# Nanobody substitutions against a dipeptidyl-peptidase SH3 domain-containing protein

The target is a bacterial dipeptidyl-peptidase SH3 domain-containing protein from Sphingomonadaceae, possibly a single domain of it.

Target sequence: MGERPDPARHAYRKDLADVALAGRVIASHFAAPRSKTLSSAADLHQSPDENSERVARLDEGAPFAMLDSRGGWAWGYGGEDRKVGYVRVDALNG

Starting nanobody, numbered sequentially: QVQLVESGGGLVQAGGSLRLSCAASGLTSSIDVMGWFRQAPGKEREFVAAINLGGNTNYADSVKGRFTISRDNSKNTQYLQMNSLKPEDTAVYYCAAYARRSRYTFDGELYWGQGTQVTVSS

Predicted complex (target, then binder):
């Protein structure tokens, strides 16, 4: 059994994972990221909660590769660094 | 049952091109995500490319600009155009598809093909 992918840089959780990780992680569902762009600057959070730890600050115009959106939060890879986290859906171009 | 059948593999000189195809059958629902993975001898299987139902594509860094994935949703078939091939692209290429198990459920399953050999000689 090999190493588990670093969750800070590889988007997987129990219910959903990036399809690029198929065969490397166990998840109930898989998706391919959809390209989005920040329409306004916003924080990238560790959880879908404004009070949760900030992973990074994303500038207006930054890329966001979205795997999921629900409850007002988008989950995926934020910025050019592709750090995994949650950003408010209303900060993204549709 | 669901089957994924790859074709188009073979032997090619470095700098050449190949086009892989993967046809899915036995599905009662549309395929959410289709993709390709590859495995070279002694290495772990790695992601190559994926395309979702809406046509959004994703590529491994090692193939960006050289490989193009596309899909024909009416035929449940995906294609991988591989240009500017290098010896390090030598691998067994596996087709993958993520789709609902049936039209009566929201649960999905990841399906794999048997693989097709691509050999790039220098």
């Amino acid at each position: 059994m090999g190493e588990r992918p670093d969750p800070a840089r590889h988007a997987y959780r129990k219910d959903l994972a990036d399809v690029a990780l198929a065969g490397r992680v166990i998840a109930s569902h898989f998706a391919a990221p959809r390209s989005k762009t920040l329409s306004s600057a916003a924080d990238l959070h560790q959880s879908p909660d404004e009070n949760s730890e900030r992973v990074a600050r994303l500038d207006e115009g930054a890329p966001f590769a979205m795997l999921d959106s629900r409850g007002g939060w988008a989950w995926g890879y934020g910025g050019e660094d592709r750090k995994v986290g949650y950003v408010r859906v209303d900060a993204l171009n549709g | 049952q669901v089957q994924l059948v790859e074709s188009g593999g073979g032997l090619v000189q470095a700098g050449g091109s190949l086009r892989l195809s993967c046809a899915a059958s036995g599905l009662t629902s549309s395929i959410d995500v289709m993709g390709w993975f590859r495995q070279a001898p002694g290495k772990e299987r790695e992601f190559v490319a994926a395309i979702n139902l809406g046509g959004n594509t994703n590529y491994a860094d090692s193939v960006k600009g050289r490989f193009t994935i596309s899909r024909d949703n009416s035929k449940n078939t995906q294609y991988l155009q591989m240009n500017s091939l290098k010896p390090e692209d030598t691998a067994v290429y596996y087709c993958a598809a993520y789709a609902r198990r049936s039209r009566y459920t929201f649960d999905g399953e990841l399906y794999w093909g048997q693989g097709t050999q691509v050999t790039v000689s220098s």

All structures and binding effects described here are computed predictions, not experimental findings.

## 1. p.Val33Glu + p.Asp107Thr

Binder Val33 in CDR1 packs against target Val19 and Ala31, while Asp107 in CDR3 grazes target His29. Predicted affinity following these substitutions turns out much lower than for the starting nanobody. No reliable binding arrangement emerges. A carboxylate probably suits that nonpolar patch poorly, although Thr107 may contribute.

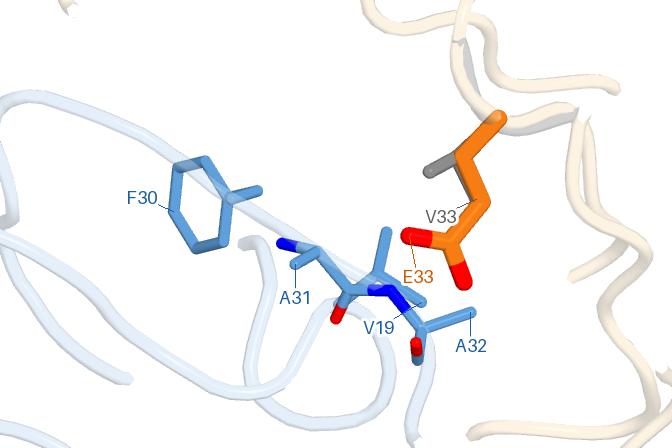
Close-up of p.Val33Glu overlaid on the earlier pose near target Val19 and Ala31, with the old side chain gray, the new one orange and target residues blue. In every panel, a dashed line is a polar contact in that particular model; some don't hold up in repeat predictions, and the text doesn't count them.

## 2. p.Asn52Asp + p.Leu110Arg

Binder Asn52 in CDR2 lightly touches target Ala32 and Arg34, and Leu110 in CDR3 rests on target Ala22. The pair is predicted to hurt binding severely. The complex cannot be modelled with confidence. The likelier cause is Arg110, which brings a charge to a hydrophobic contact.

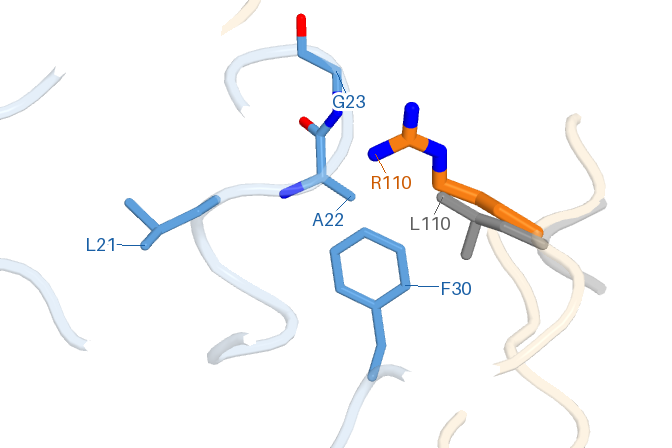
p.Leu110Arg overlaid on the earlier pose, with target Leu21, Ala22, Gly23 and Phe30.

## 3. p.Asn52Leu + p.Asn58Tyr + p.Gly108Leu

Binder Asn58 in CDR2 packs on target Pro33 and hydrogen-bonds to its backbone. Asn52 brushes target Ala32 and Arg34, and Gly108 in CDR3 brushes target Ser28 and His29. The computed effect on binding is strongly detrimental. Placement becomes uncertain, perhaps because the larger side chains crowd the interface.

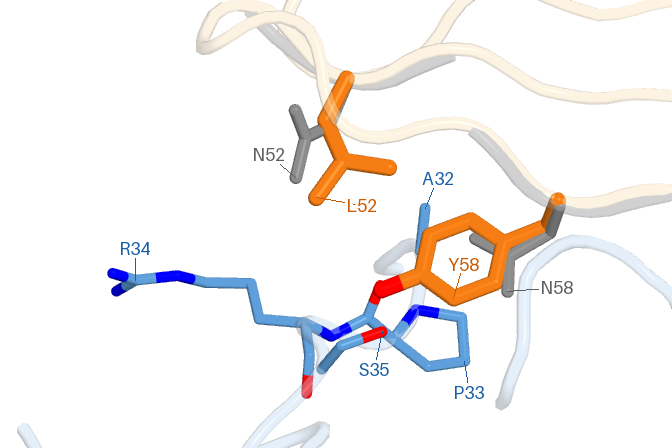
p.Asn58Tyr and p.Asn52Leu overlaid on the earlier pose, beside target Ala32 through Ser35.

## 4. p.Asn58Gln + p.Asp107Phe + p.Gly108Asp

Binder Asn58 engages target Pro33, whereas Asp107 and Gly108 make only marginal contact around target His29. Modelled affinity following these substitutions is far lower. No dependable pose is found. The longer amide may miss the Pro33 backbone, or replacing glycine may distort CDR3.

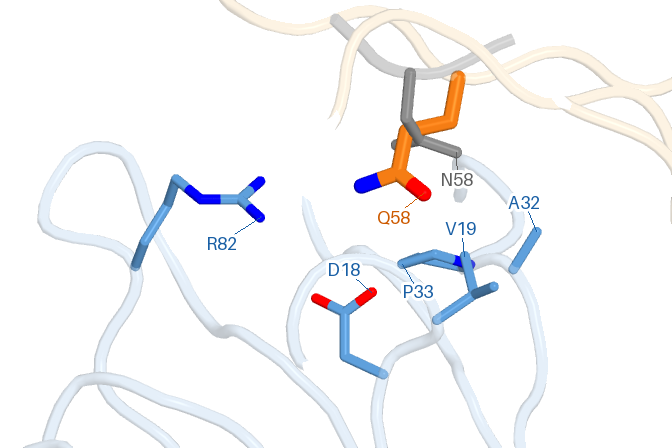
p.Asn58Gln with target Asp18, Val19, Ala32, Pro33 and Arg82.

## 5. p.Gly54Asp + p.Leu110Ile

Binder Gly54 in CDR2 has no persistent target contact, and Leu110 lies against target Ala22. These substitutions are predicted to help binding greatly, and the design becomes the running best.

Asp54 forms a salt bridge with target Arg34, while Ile110 reaches target Phe30 as well as Ala22. Binder Asn52 and Asn56 gain hydrogen bonds to the target backbone at Ala32 and Pro33, respectively, although framework Phe37 loses contact with target Ala22. Charge pairing and wider hydrophobic packing both plausibly contribute.

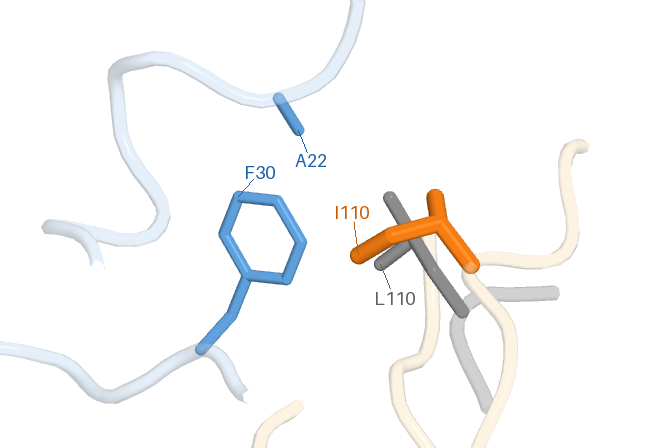
p.Leu110Ile with target Ala22 and Phe30.

## 6. p.Asp54Thr + p.Asn58Asp + p.Gly108Ser

In the running best, binder Asp54 pairs with target Arg34, Asn58 packs on target Pro33, and Gly108 skims target Ser28. The predicted effect is highly unfavorable. The binder has no well-defined position. Threonine cannot keep the salt bridge, and an acid at position 58 evidently does not compensate.

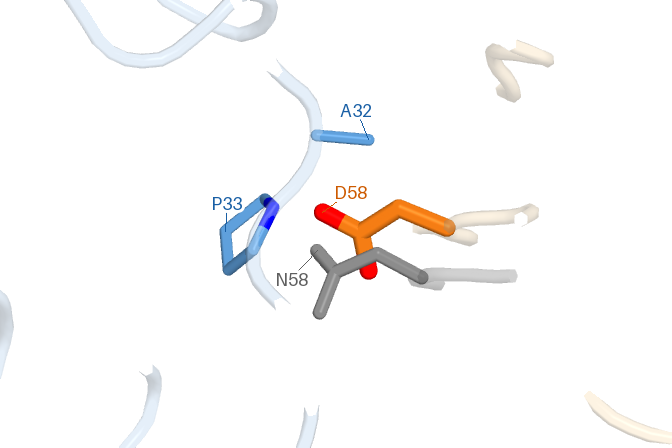
p.Asn58Asp with target Ala32 and Pro33.

## 7. p.Asn52Leu + p.Asn58Tyr

Binder Asn52 now packs on target Ala32 and hydrogen-bonds to its backbone, while Asn58 contacts target Pro33. Computed affinity turns out much lower than for the running best. Docking is again uncertain, this time with Gly108 intact. Leucine cannot make the side-chain hydrogen bond, and tyrosine may be too bulky.

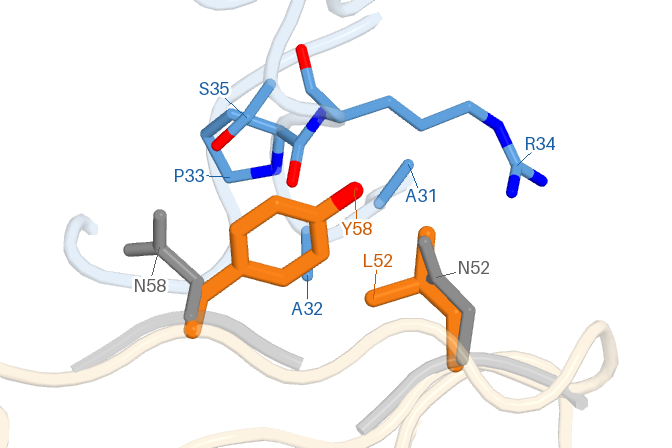
p.Asn52Leu and p.Asn58Tyr overlaid on the earlier pose, beside target Ala31 through Ser35.

## 8. p.Asp54Gly + p.Arg100Ser + p.Ile110Asp

Binder Asp54 bridges to target Arg34, Arg100 in CDR3 grazes target His29, and Ile110 covers target Ala22 and Phe30. This combination is expected to hurt binding badly. No credible complex results, probably because it removes the salt bridge and puts a charge against nonpolar residues.

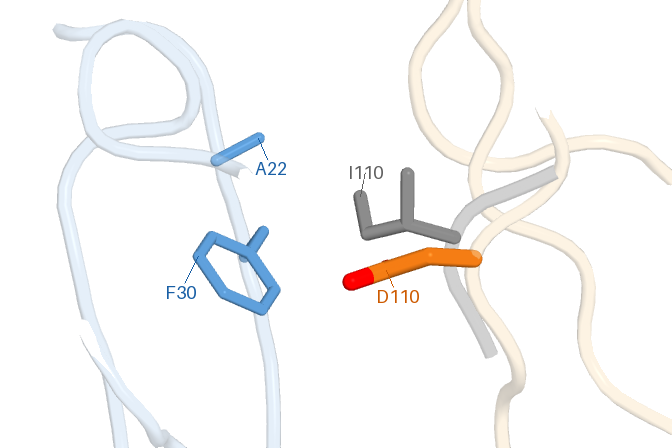
p.Ile110Asp overlaid on the earlier pose, with target Ala22 and Phe30.

## 9. p.Val33Leu + p.Ala50Leu

Binder Val33 packs against target Val19, and Ala50 in CDR2 sits at the edge of contact with target Val19 and Ala32. The modelled effect on binding is strongly detrimental. The pose is unresolved. Both positions stay hydrophobic, so limited room is the likely explanation.

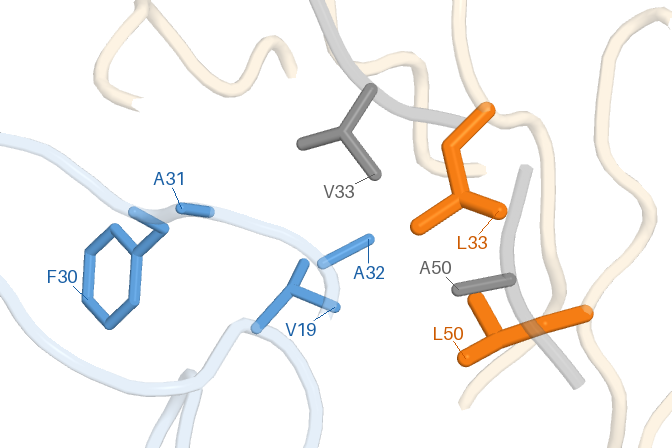
p.Val33Leu and p.Ala50Leu with target Val19, Phe30, Ala31 and Ala32.

## 10. p.Asn52Ile + p.Gly108Phe

Binder Asn52 hydrogen-bonds to the backbone of target Ala32, and Gly108 just reaches target Ser28. Predicted affinity following these substitutions is far lower. The binder cannot be placed reliably. Position 52 may need a polar group, or position 108 may lack space for a ring.

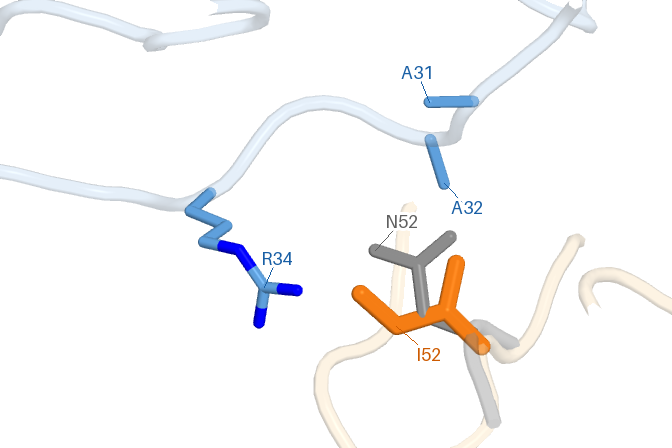
p.Asn52Ile overlaid on the earlier pose, with target Ala31, Ala32 and Arg34.

## 11. p.Asn52Asp + p.Phe106Val

Binder Asn52 contacts target Ala32, while Phe106 in CDR3 brushes target Ser28 and His29. The pair is predicted to help binding, and this design becomes the running best.

Asp52 joins Asp54 in pairing with target Arg34, and the Val106 backbone hydrogen-bonds to target His29. Binder Phe37 regains target Ala22, and Asn58 recovers its hydrogen bond to target Pro33. Added charge complementarity is a plausible cause, though Val106 may share the credit. The result also points toward Arg110 as the liability in design 2.

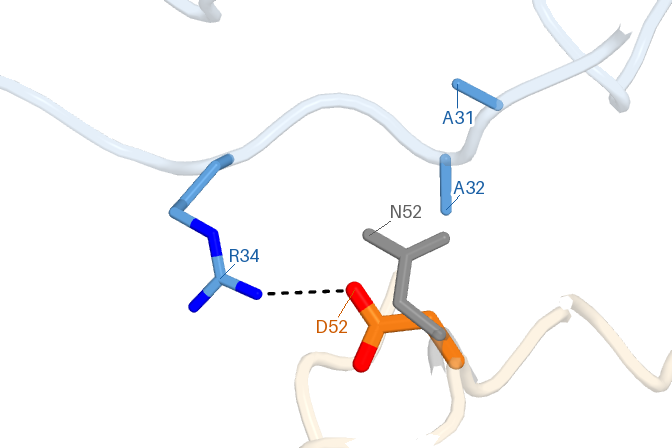
p.Asn52Asp with target Ala31, Ala32 and Arg34.

## 12. p.Ala50Trp + p.Asp54Gln

Binder Ala50 lies just within reach of target Val19, and Asp54 pairs with target Arg34. The computed effect is highly unfavorable. No trustworthy arrangement is obtained. Glutamine lacks the charge for a salt bridge, and tryptophan probably overfills the space beside Val19.

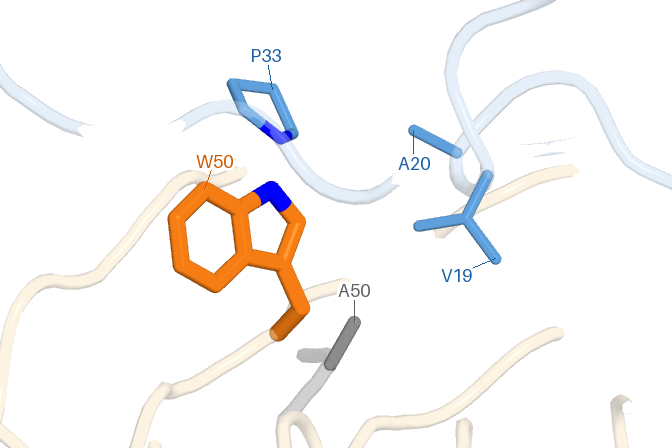
p.Ala50Trp with target Val19, Ala20 and Pro33.

## 13. p.Ser29Phe + p.Asn58Val + p.Tyr98Phe

Binder Ser29 in CDR1 makes no lasting target contact, and Asn58 packs on and hydrogen-bonds to target Pro33. Tyr98 in CDR3 packs on target His29 and Phe30, with hydrogen bonds to His29 and the Ser28 backbone. Modelled affinity turns out higher, making this the running best.

Binder Phe29 stays off the target, and Val58 keeps the Pro33 packing without the hydrogen bond. Phe98 packs against target Val19, Ala22 and Phe30. Binder Arg101 now packs on target His29 and Asp107 on target Ser28, while Gly108 forms a backbone-to-backbone hydrogen bond with Ser28. Binder Phe37 loses target Ala20. Removing the hydroxyl may let the ring settle into the hydrophobic patch.

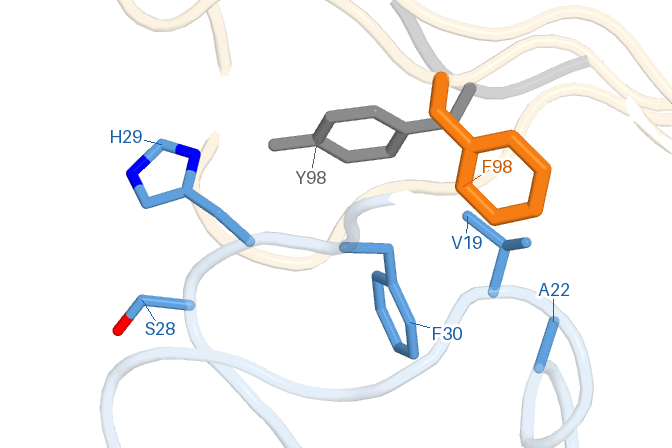
p.Tyr98Phe with target Val19, Ala22, Ser28, His29 and Phe30.

## 14. p.Val58Asn + p.Phe98Tyr

Binder Val58 rests on target Pro33, and Phe98 on target Val19, Ala22 and Phe30. Reverting both is predicted to hurt binding.

Hydrogen bonds to target Pro33 and His29 return, but the ring leaves Val19 and Ala22, and binder Arg101 and Asp107 lose their packing. Nonpolar contact appears more valuable here than those bonds. Because binder Phe29 is retained, the gain in design 13 probably comes from position 58, position 98 or both.

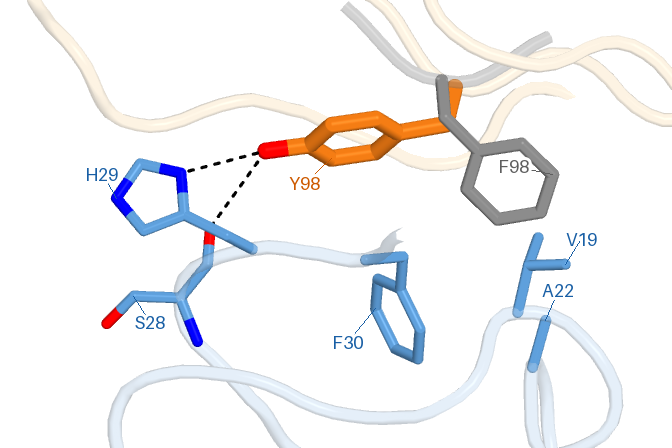
p.Phe98Tyr with target Val19, Ala22, Ser28, His29 and Phe30.

## 15. p.Val33Tyr + p.Phe98Trp

In the running best, binder Val33 and Phe98 both contact target Val19, with Phe98 also covering target Ala22 and Phe30. The predicted effect on binding is strongly detrimental.

Trp98 keeps the same partners, and Tyr33 adds packing on target Ala31 and Ala32 and a hydrogen bond to the Ala32 backbone. However, binder Asn56 loses its hold on target Pro33 and Arg34. The larger rings may displace CDR2, but the contacts do not fully explain so large a drop.

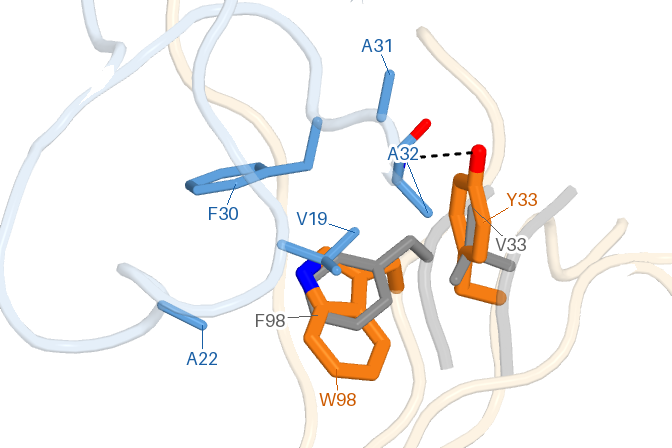
p.Val33Tyr and p.Phe98Trp with target Val19, Ala22, Phe30, Ala31 and Ala32.

## 16. p.Ala50Leu + p.Phe98Leu

Binder Ala50 grazes target Val19, beside the patch that Phe98 occupies. Computed affinity following these substitutions is much lower.

Both leucines pack on target Val19, but the binder shifts, and Leu98 trades target Ala22 for Ala31. Binder Asp52 and Asp54 lose their salt bridges to target Arg34, which instead pairs with binder Asp32 and lies near the like-charged binder Arg100. Bulk at position 50 or loss of the ring probably drives the shift.

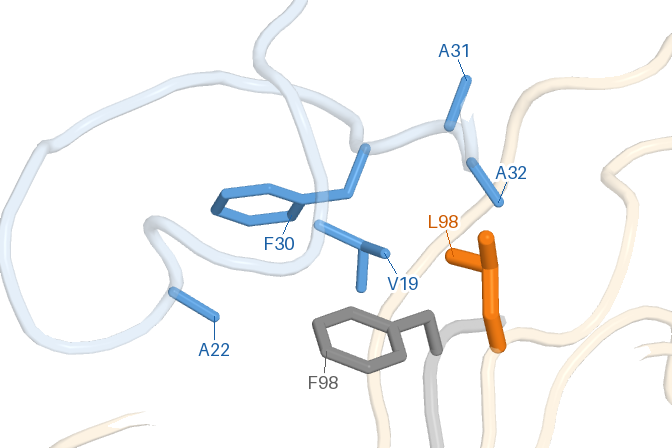
p.Phe98Leu with target Val19, Ala22, Phe30, Ala31 and Ala32.

## 17. p.Asn56Gln + p.Gly108Pro

Binder Asn56 in CDR2 hydrogen-bonds to the backbone of target Pro33 and packs on Arg34. Gly108 bonds through its backbone to target Ser28. The pair is expected to hurt binding severely.

Gln56 only skims target Arg34 and Ser35, Pro108 makes no stable contact, and binder Asp107 loses target Ser28. Glutamine is probably too long, while proline restricts the loop and lacks a backbone NH.

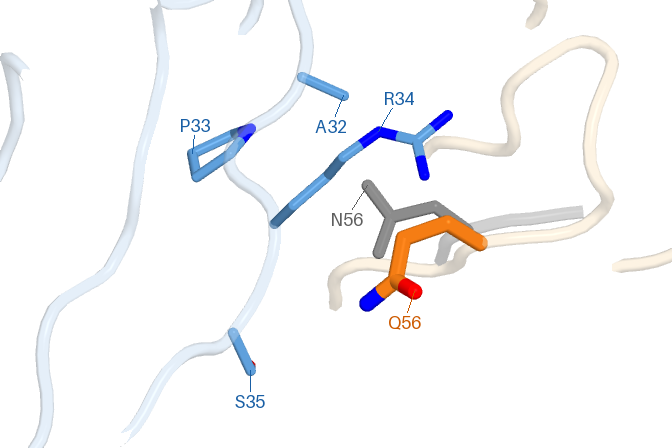
p.Asn56Gln with target Ala32, Pro33, Arg34 and Ser35.

## What the predictions favor

The best design overall is design 13, which has a confidently modelled interface and is predicted to bind far better than the start. It carries p.Ser29Phe + p.Asn52Asp + p.Gly54Asp + p.Asn58Val + p.Tyr98Phe + p.Phe106Val + p.Leu110Ile.

Final sequence: QVQLVESGGGLVQAGGSLRLSCAASGLTFSIDVMGWFRQAPGKEREFVAAIDLDGNTVYADSVKGRFTISRDNSKNTQYLQMNSLKPEDTAVYYCAAFARRSRYTVDGEIYWGQGTQVTVSS

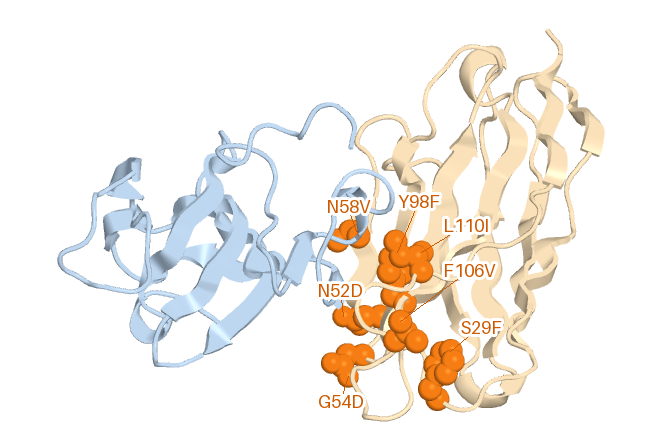
The whole final complex, with the target pale blue, the binder pale orange and side chains that differ from the start as orange spheres.

The predictions favor close-fitting nonpolar side chains over target Val19, Ala20, Ala22 and Phe30. The binder supplies Phe98, Ile110 and Val33, supported by framework Phe37, Phe47 and Trp112. Target Arg34 is best met by aspartates at binder positions 52 and 54, with Asn56 bonding to the adjacent target backbone and a compact Val58 on target Pro33. At target Ser28 and His29, the favored partners are binder Arg101, Asp107 and a flexible Gly108 whose backbone can hydrogen-bond.

Every substitution is tested in combination, so individual roles remain inferences. The patterns to avoid are charge at binder positions 33 and 110, added bulk at 33 and 50, aliphatic residues at 52, loss of the acid at 54, longer side chains at 56 and 58, and replacement of Phe98 or Gly108.